Nanobody variants against a Glaesserella parasuis cell wall hydrolase

Target, the cell wall hydrolase (possibly a single domain of it): MQNISFTEQILYHAKRSEPHESCGFVVSKGGELRYFPCENVAVDPINHFEISPDDWIRAESVGEIVAVVHSHPDSENEKGLPYLSTADRECQVRLNLPFWLACSGKLQKFRPI

Starting nanobody (VHH): QLQLVESGGGLVQPGGSLRLSCEASGSISSIGYTAWYRQAPGKQRELVAWILRLGLTNYADSVKGRFTISRDNAKNTVYLQMNSLRPEDTAIYYCAAVIHRRGVKTEHWGKGTPVTVSS

Co-folded model of the target and the binder:
């Protein structure tokens, strides 16, 4: 993970987490964006992501959280869906934060509504 | 130092309700989140619910839809509203406040408030 861009770190974490969804934060410190990777603590991490409260406050202590990041992993013979689920959008509304989605080696950004 | 005092526990029949309170005093400004745990006799302590300083909440699957965690900042108090209580909810309930500072996690615990759900 060292010496690669923060967006490459996001995609690397997503790939290494397969078949589980990866998750984490984009954090701003001193005007520089960084990836803060988190453990996915969901009961069903293949289909959902959940970030522990410890990771929320650890990320907040590093800098300003500017986005939540997660992945939609590919499965055998099927690509991950390149859009936020209804559940993702509901979570985004509560948080009022951009969501970034890593899917099939690409990173897409979704603004809060 | 930070101190937490739980109250509101007691004996209640199945289907009943209780509201637990966790009142914080002392150095409260640095709390990152507050959580309720419970421990039944002979069992490991389990997480019940938490609330972030930012207001985001979460619940154990066993209590979703029945329990609600909330906060009143004016009173420095976090509540656990427990509805539709079952005998398996019988436990000592503990409030914990968690601080992360410079990478160090610090936990402060109340002494607990017992809840008994019995016919």
């Amino acid at each position: 993970m060292q010496n690669i861009s923060f967006t490459e770190q996001i995609l690397y974490h997503a790939k290494r987490s397969e078949p589980h969804e990866s998750c984490g934060f984009v954090v701003s410190k001193g005007g520089e964006l960084r990836y803060f990777p988190c453990e996915n603590v969901a009961v069903d991490p293949i289909n959902h992501f959940e970030i522990s409260p410890d990771d929320w406050i650890r990320a907040e202590s590093v800098g300003e959280i500017v986005a939540v990041v997660h992945s939609h992993p590919d499965s055998e013979n099927e690509k991950g869906l390149p859009y936020l689920s209804t559940a993702d959008r509901e979570c985004q509304v509560r948080l009022n934060l951009p969501f970034w989605l890593a899917c099939s080696g690409k990173l897409q950004k979704f603004r809060p509504i | 130092q930070l101190q937490l005092v739980e109250s509101g526990g007691g004996l209640v029949q199945p289907g009943g309700s209780l509201r637990l309170s966790c009142e914080a005093s002392g150095s409260i400004s640095s709390i990152g989140y507050t959580a309720w745990y419970r421990q039944a006799p002979g069992k490991q302590r389990e997480l019940v619910a938490w609330i972030l300083r930012l207001g985001l909440t979460n619940y154990a699957d066993s209590v979703k839809g029945r329990f609600t965690i909330s906060r009143d900042n004016a009173k420095n108090t976090v509540y656990l509203q427990m509805n539709s209580l079952r005998p398996e909810d019988t436990a000592i309930y503990y409030c914990a406040a968690v601080i992360h500072r410079r990478g160090v996690k610090t936990e402060h615990w109340g002494k607990g408030t017992p809840v008994t759900v019995s016919s």

The site was a mostly helical patch of the target, where hydrophobic Pro53, Trp56, Ile57 and Leu95 lay among acidic Glu50, Asp54 and Glu60 and basic Arg58 and Arg94. The binder met it with all three CDR loops. Residues are numbered sequentially along each chain, with no antibody scheme. All structures and outcomes here were computed, and none was measured. Each mutant was built from and compared with the reference, meaning the best design up to that point.

G32S added a small side chain in CDR1, where the binder's Gly32 had only grazed target Ile57. In the prediction, the variant looked like a better binder than the starting design. Ser32 rested against Ile57, while the binder's Tyr33 lost its own contact with that residue. Serine probably filled a small gap and may also have made the loop less flexible. This mutant became the reference.

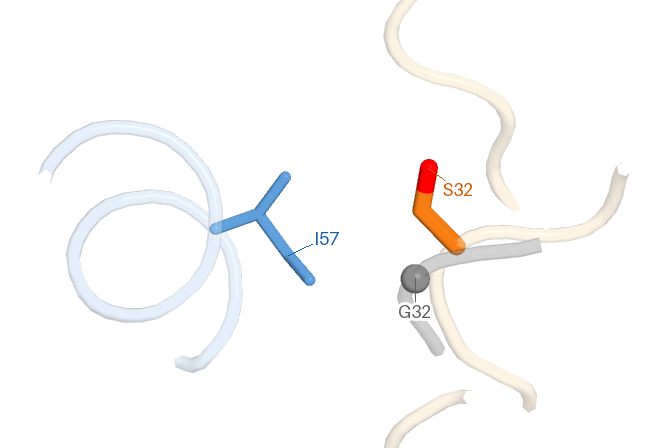
G32S beside target Ile57, with the old side chain in gray, the new one in orange and the target's residues in blue. Throughout, dashed lines are the polar contacts of just the one model drawn; only those that persist from model to model count as bonds in the text.

K105S shortened a CDR3 lysine that lay against target Asp54 and formed a salt bridge with it. What the swap produced was much weaker predicted binding. The complex could no longer be placed reliably, so there were no new contacts to read. Serine presumably lacked both the reach and the charge to engage the carboxylate.

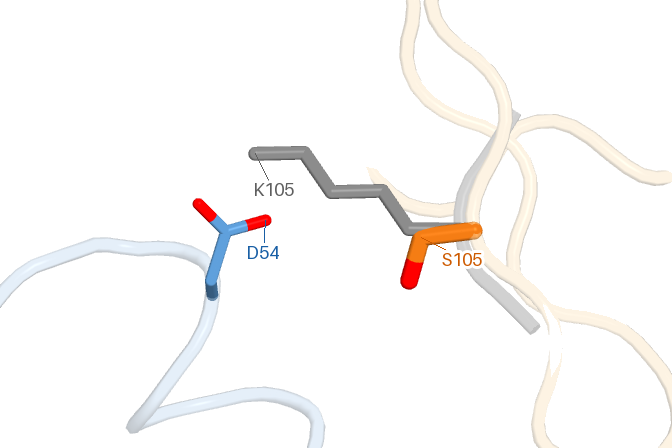
K105S near target Asp54, with the mutant laid onto the earlier design's pose.

L54K put a positive charge in CDR2, where Leu54 had made only glancing contact with target Glu60. For the binder carrying it, the modelled association was favored over the reference. Lys54 lay along Glu60 and formed a salt bridge with it. A long cationic side chain likely suited this acidic spot better than a hydrocarbon one. The reference was now G32S+L54K.

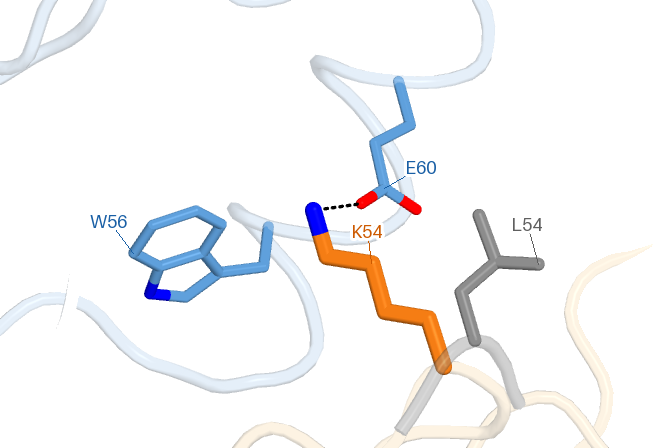
L54K with target Trp56 and Glu60.

S32D placed an acid where the binder's Ser32 rested on target Ile57. It left the predicted hold on the target about as it was. Asp32 kept the Ile57 contact, suggesting that another short polar residue could fit. The bridge from binder Lys54 to target Glu60 disappeared at no evident cost, so that bridge may not be the whole benefit of the lysine. Ser32 was retained.

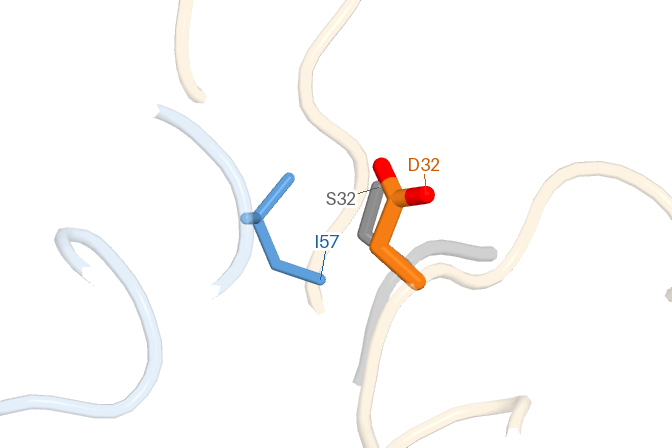
S32D next to target Ile57.

Y33L replaced the CDR1 tyrosine that sat against target Pro53 and Asp54 and hydrogen-bonded to the latter. Checked in silico, it looked like a major downgrade. No trustworthy bound arrangement emerged. Leucine is hydrophobic but has neither a flat ring nor a hydroxyl, and either loss could have mattered.

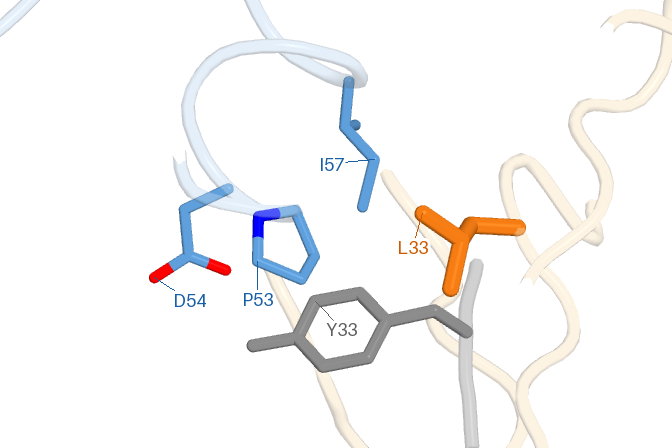
Y33L with target Pro53, Asp54 and Ile57.

T57A trimmed a CDR2 threonine whose backbone hydrogen-bonded to target Arg94. The variant was predicted to be a worse binder than the reference. Ala57 kept no consistent contact with the target. Since alanine has the same backbone groups, the effect was probably indirect, with the branched threonine side chain helping to hold the main chain where Arg94 could reach it.

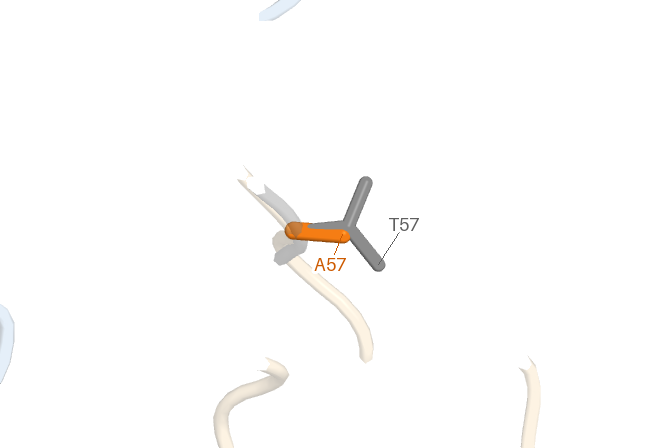
T57A, with no target residue near enough to be drawn.

S32I brought a larger, hydrophobic side chain to the spot where binder Ser32 met target Ile57. The modelled variant looked like a far worse binder than the reference. It had no dependable pose. Pairing two isoleucines might seem natural, but given that serine and aspartate both fitted, this position may have had no room for a bulky residue branched close to the backbone.

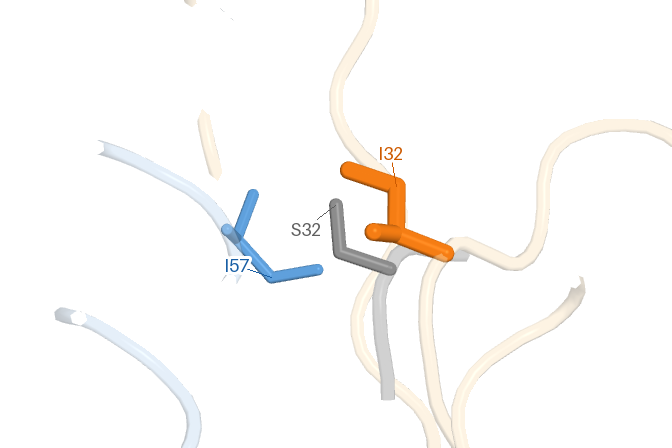
S32I beside target Ile57.

H100Y enlarged the ring of a CDR3 histidine that hydrogen-bonded to target Asp54 and nestled against Asp54, Ile57 and Arg58. The computed result was weaker binding. Tyr100 hydrogen-bonded to both Asp54 and Arg58 and still leaned on Asp54 and Ile57, but it no longer packed against Arg58. The binder's Lys105 also lost its packing against Asp54. The longer side chain may have disturbed a close fit by more than the added hydrogen bond could repay.

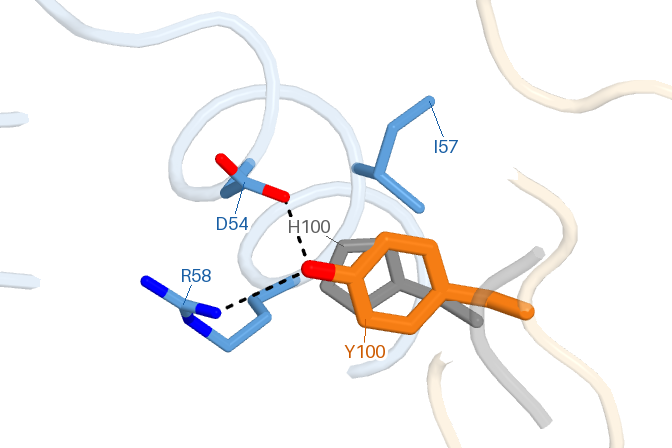
H100Y among target Asp54, Ile57 and Arg58.

H100V gave the same histidine's place, against target Asp54, Ile57 and Arg58, to a small nonpolar residue. For this binder, the predicted association was strongly disfavored relative to the reference. Val100 touched only Ile57, and distant contacts shifted too. Binder Leu52 moved from target Pro53 to Ile57, binder Asn58 switched from target Glu50 to Arg94, binder Tyr59 met Arg94, and binder Lys54 lost its bridge to target Glu60. Together with the milder loss for tyrosine, this suggested that a ring able to hydrogen-bond to Asp54 helped seat the whole binder.

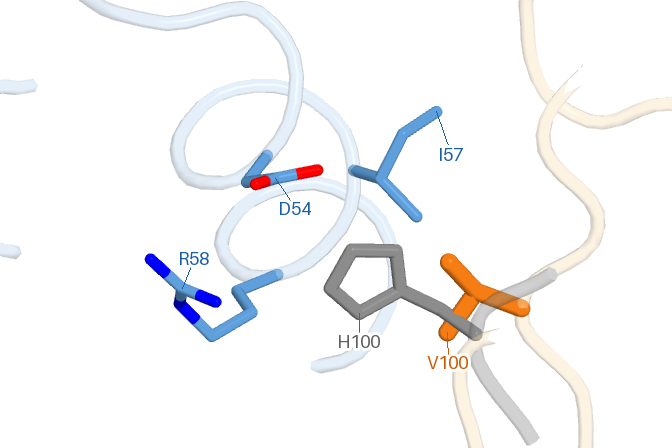
H100V with target Asp54, Ile57 and Arg58.

Y33A cut the binder's Tyr33, the partner of target Pro53 and Asp54, back to a methyl group. It left the modelled hold much looser than that of the reference. As with leucine, no clear binding geometry was found. With both a sizable and a tiny aliphatic residue faring badly, the position seemed to need the tyrosine's ring, its hydrogen bond to Asp54, or both.

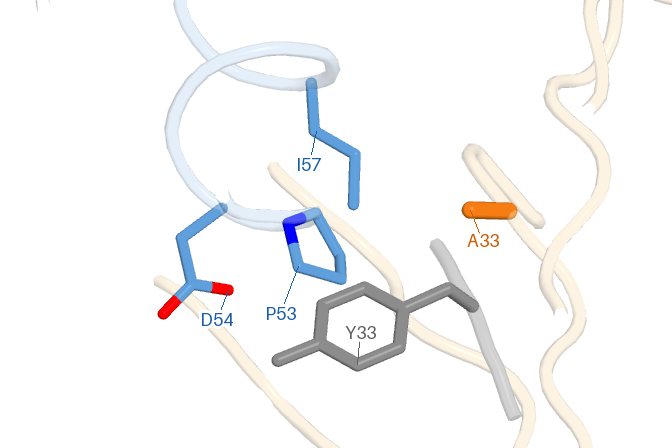
Y33A near target Pro53, Asp54 and Ile57.

W50L exchanged the CDR2 tryptophan that covered target Pro53 and Trp56 in the reference. By computation, this was a severe downgrade. The binder could not be positioned with any certainty. The broad indole probably spanned this hydrophobic patch in a way that the smaller leucine could not.

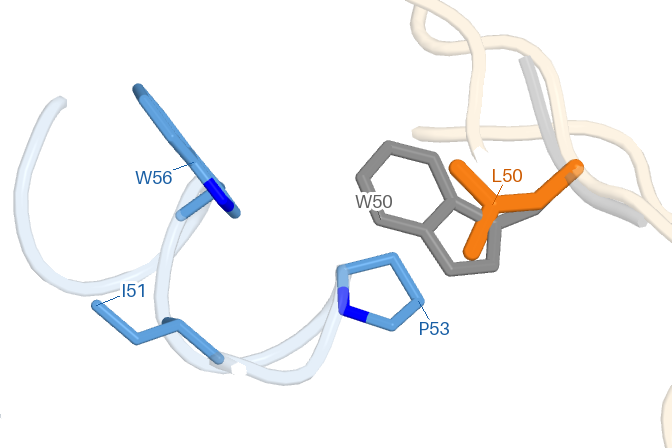
W50L with target Ile51, Pro53 and Trp56, the mutant laid onto the earlier design's pose.

V98F introduced an aromatic ring in CDR3, where Val98 just brushed target Asp54. The variant came out as a poorer predicted binder than the reference. Phe98 found no lasting contact with the target, and binder Asp61 was no longer close to the like-charged target Glu50. That separation should if anything have helped, so the contacts did not explain the result.

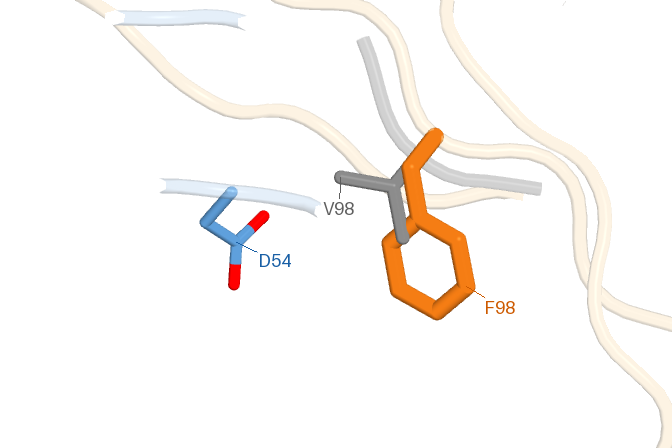
V98F near target Asp54.

L52Y put a longer, more polar side chain in place of the CDR2 leucine that lay on target Pro53 and Trp56. In the model, the variant looked like a much worse binder than the reference. Tyr52 reached to Ile57 and Glu60 instead, hydrogen-bonding to Glu60. Binder Tyr33 regained Ile57, and binder Lys64 came near the similarly charged target Arg94. The new contacts apparently could not replace the leucine's fit against Pro53 and Trp56.

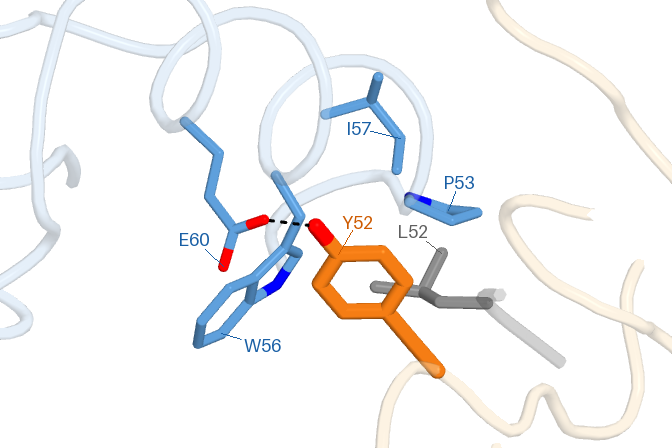
L52Y with target Pro53, Trp56, Ile57 and Glu60.

N58D turned an amide into an acid at CDR2 Asn58, which hydrogen-bonded to target Glu50. What it produced in the prediction was far weaker binding. Asp58 had no stable partner, and the bridge between binder Lys54 and target Glu60 was lost as well. Although similar in shape to asparagine, aspartate has no side-chain donor to offer Glu50 and was probably repelled by it.

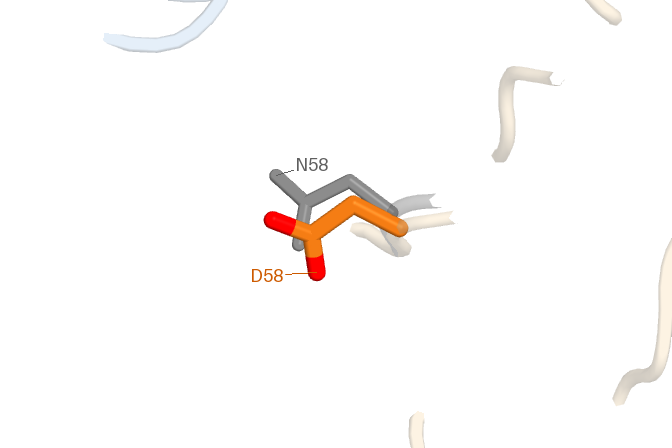
N58D, with the old binder laid onto the new pose and no target residue close enough to be drawn.

K105N substituted a neutral amide for the binder lysine that was salt-bridged to target Asp54. The computed association was disfavored relative to the reference, though less so than with serine. Asn105 hydrogen-bonded to Asp54 and touched target Ile57, as did binder Tyr33. Elsewhere in the binder, His100 lost its hydrogen bond to Asp54, Leu52 left target Pro53, and Asp61 drew away from target Glu50. A neutral link to Asp54 seemed to make up for only part of the salt bridge.

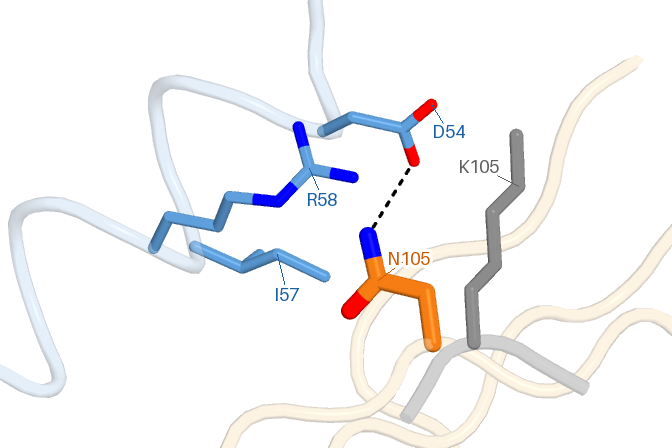
K105N with target Asp54, Ile57 and Arg58.

S32P placed proline in CDR1, where Ser32 contacted target Ile57. It left the expected hold on the target far looser. No reliable complex was obtained. Proline restricts the backbone and removes its amide hydrogen, which may have distorted the loop immediately beside the binder's Tyr33.

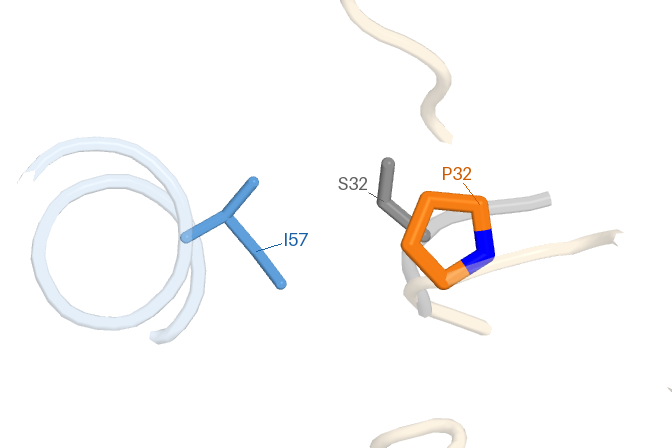
S32P beside target Ile57, with the mutant laid onto the earlier design's pose.

K105H set an imidazole ring in place of the binder lysine paired with target Asp54. Checked in silico, it looked like a steep downgrade. His105 scarcely reached Asp54, and binder His100 lost both its hydrogen bond and its packing there. Binder Leu52 left target Pro53, binder Tyr33 picked up target Ile57, and binder Lys64 approached the like charge of target Arg94. Histidine is shorter than lysine and mostly uncharged at neutral pH, so it probably could not secure Asp54, even by a hydrogen bond as asparagine had.

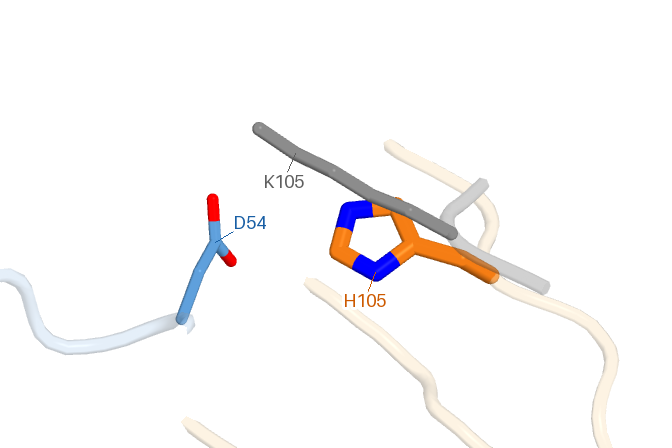
K105H near target Asp54.

N58T put a shorter, branched alcohol where binder Asn58 hydrogen-bonded to target Glu50. The variant was predicted to be a far worse binder than the reference. Thr58 bonded to target Arg94 instead, and binder Leu52 slid off target Pro53 and Trp56 onto Ile57. Since aspartate had also given up Glu50, the asparagine's bond to that residue likely helped keep CDR2 aligned on the site.

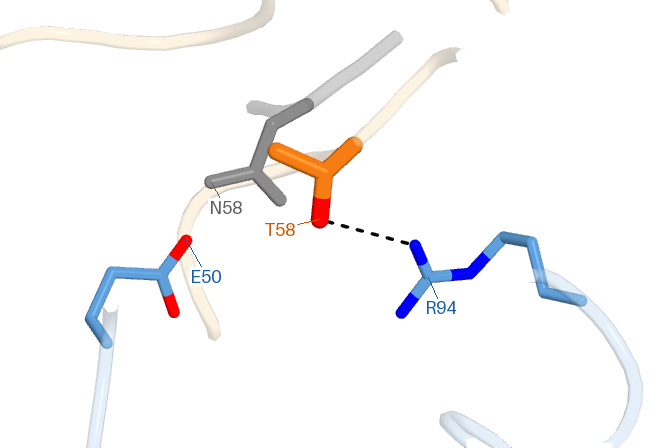
N58T with target Glu50 and Arg94.

The best design overall was G32S+L54K. It was predicted to bind far better than the start, with moderate confidence in the modelled interface.

Its sequence: QLQLVESGGGLVQPGGSLRLSCEASGSISSISYTAWYRQAPGKQRELVAWILRKGLTNYADSVKGRFTISRDNAKNTVYLQMNSLRPEDTAIYYCAAVIHRRGVKTEHWGKGTPVTVSS

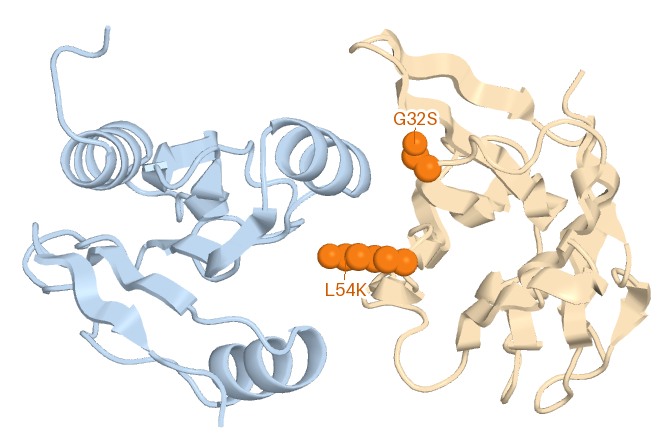
The whole final complex, with the target in pale blue, the binder in pale orange and the side chains changed by G32S+L54K as orange spheres.

Taken together, the predictions favored a binder that surrounds target Asp54 with a tyrosine at position 33, a histidine at 100 and a long, positive lysine at 105. On the hydrophobic patch of target Pro53 and Trp56, they favored a broad tryptophan at binder position 50 and a compact leucine at 52. The binder's Leu56 also lay against target Trp56 and Leu95, and its framework Lys64 formed a salt bridge with target Glu50, but neither was varied.

Around this core, the preferred binder residues were a short polar one at 32 against target Ile57, a lysine at 54 facing target Glu60, a threonine at 57 with its backbone bonded to target Arg94, and an asparagine at 58 donating to target Glu50. The predictions argued against replacing the interface rings with aliphatic side chains, shortening and neutralizing Lys105, placing an acid or threonine at 58, using isoleucine or proline at 32, and fitting larger aromatics at 52, 98 or 100. A new hydrogen bond was not enough to improve predicted binding when it came at the expense of the existing packing.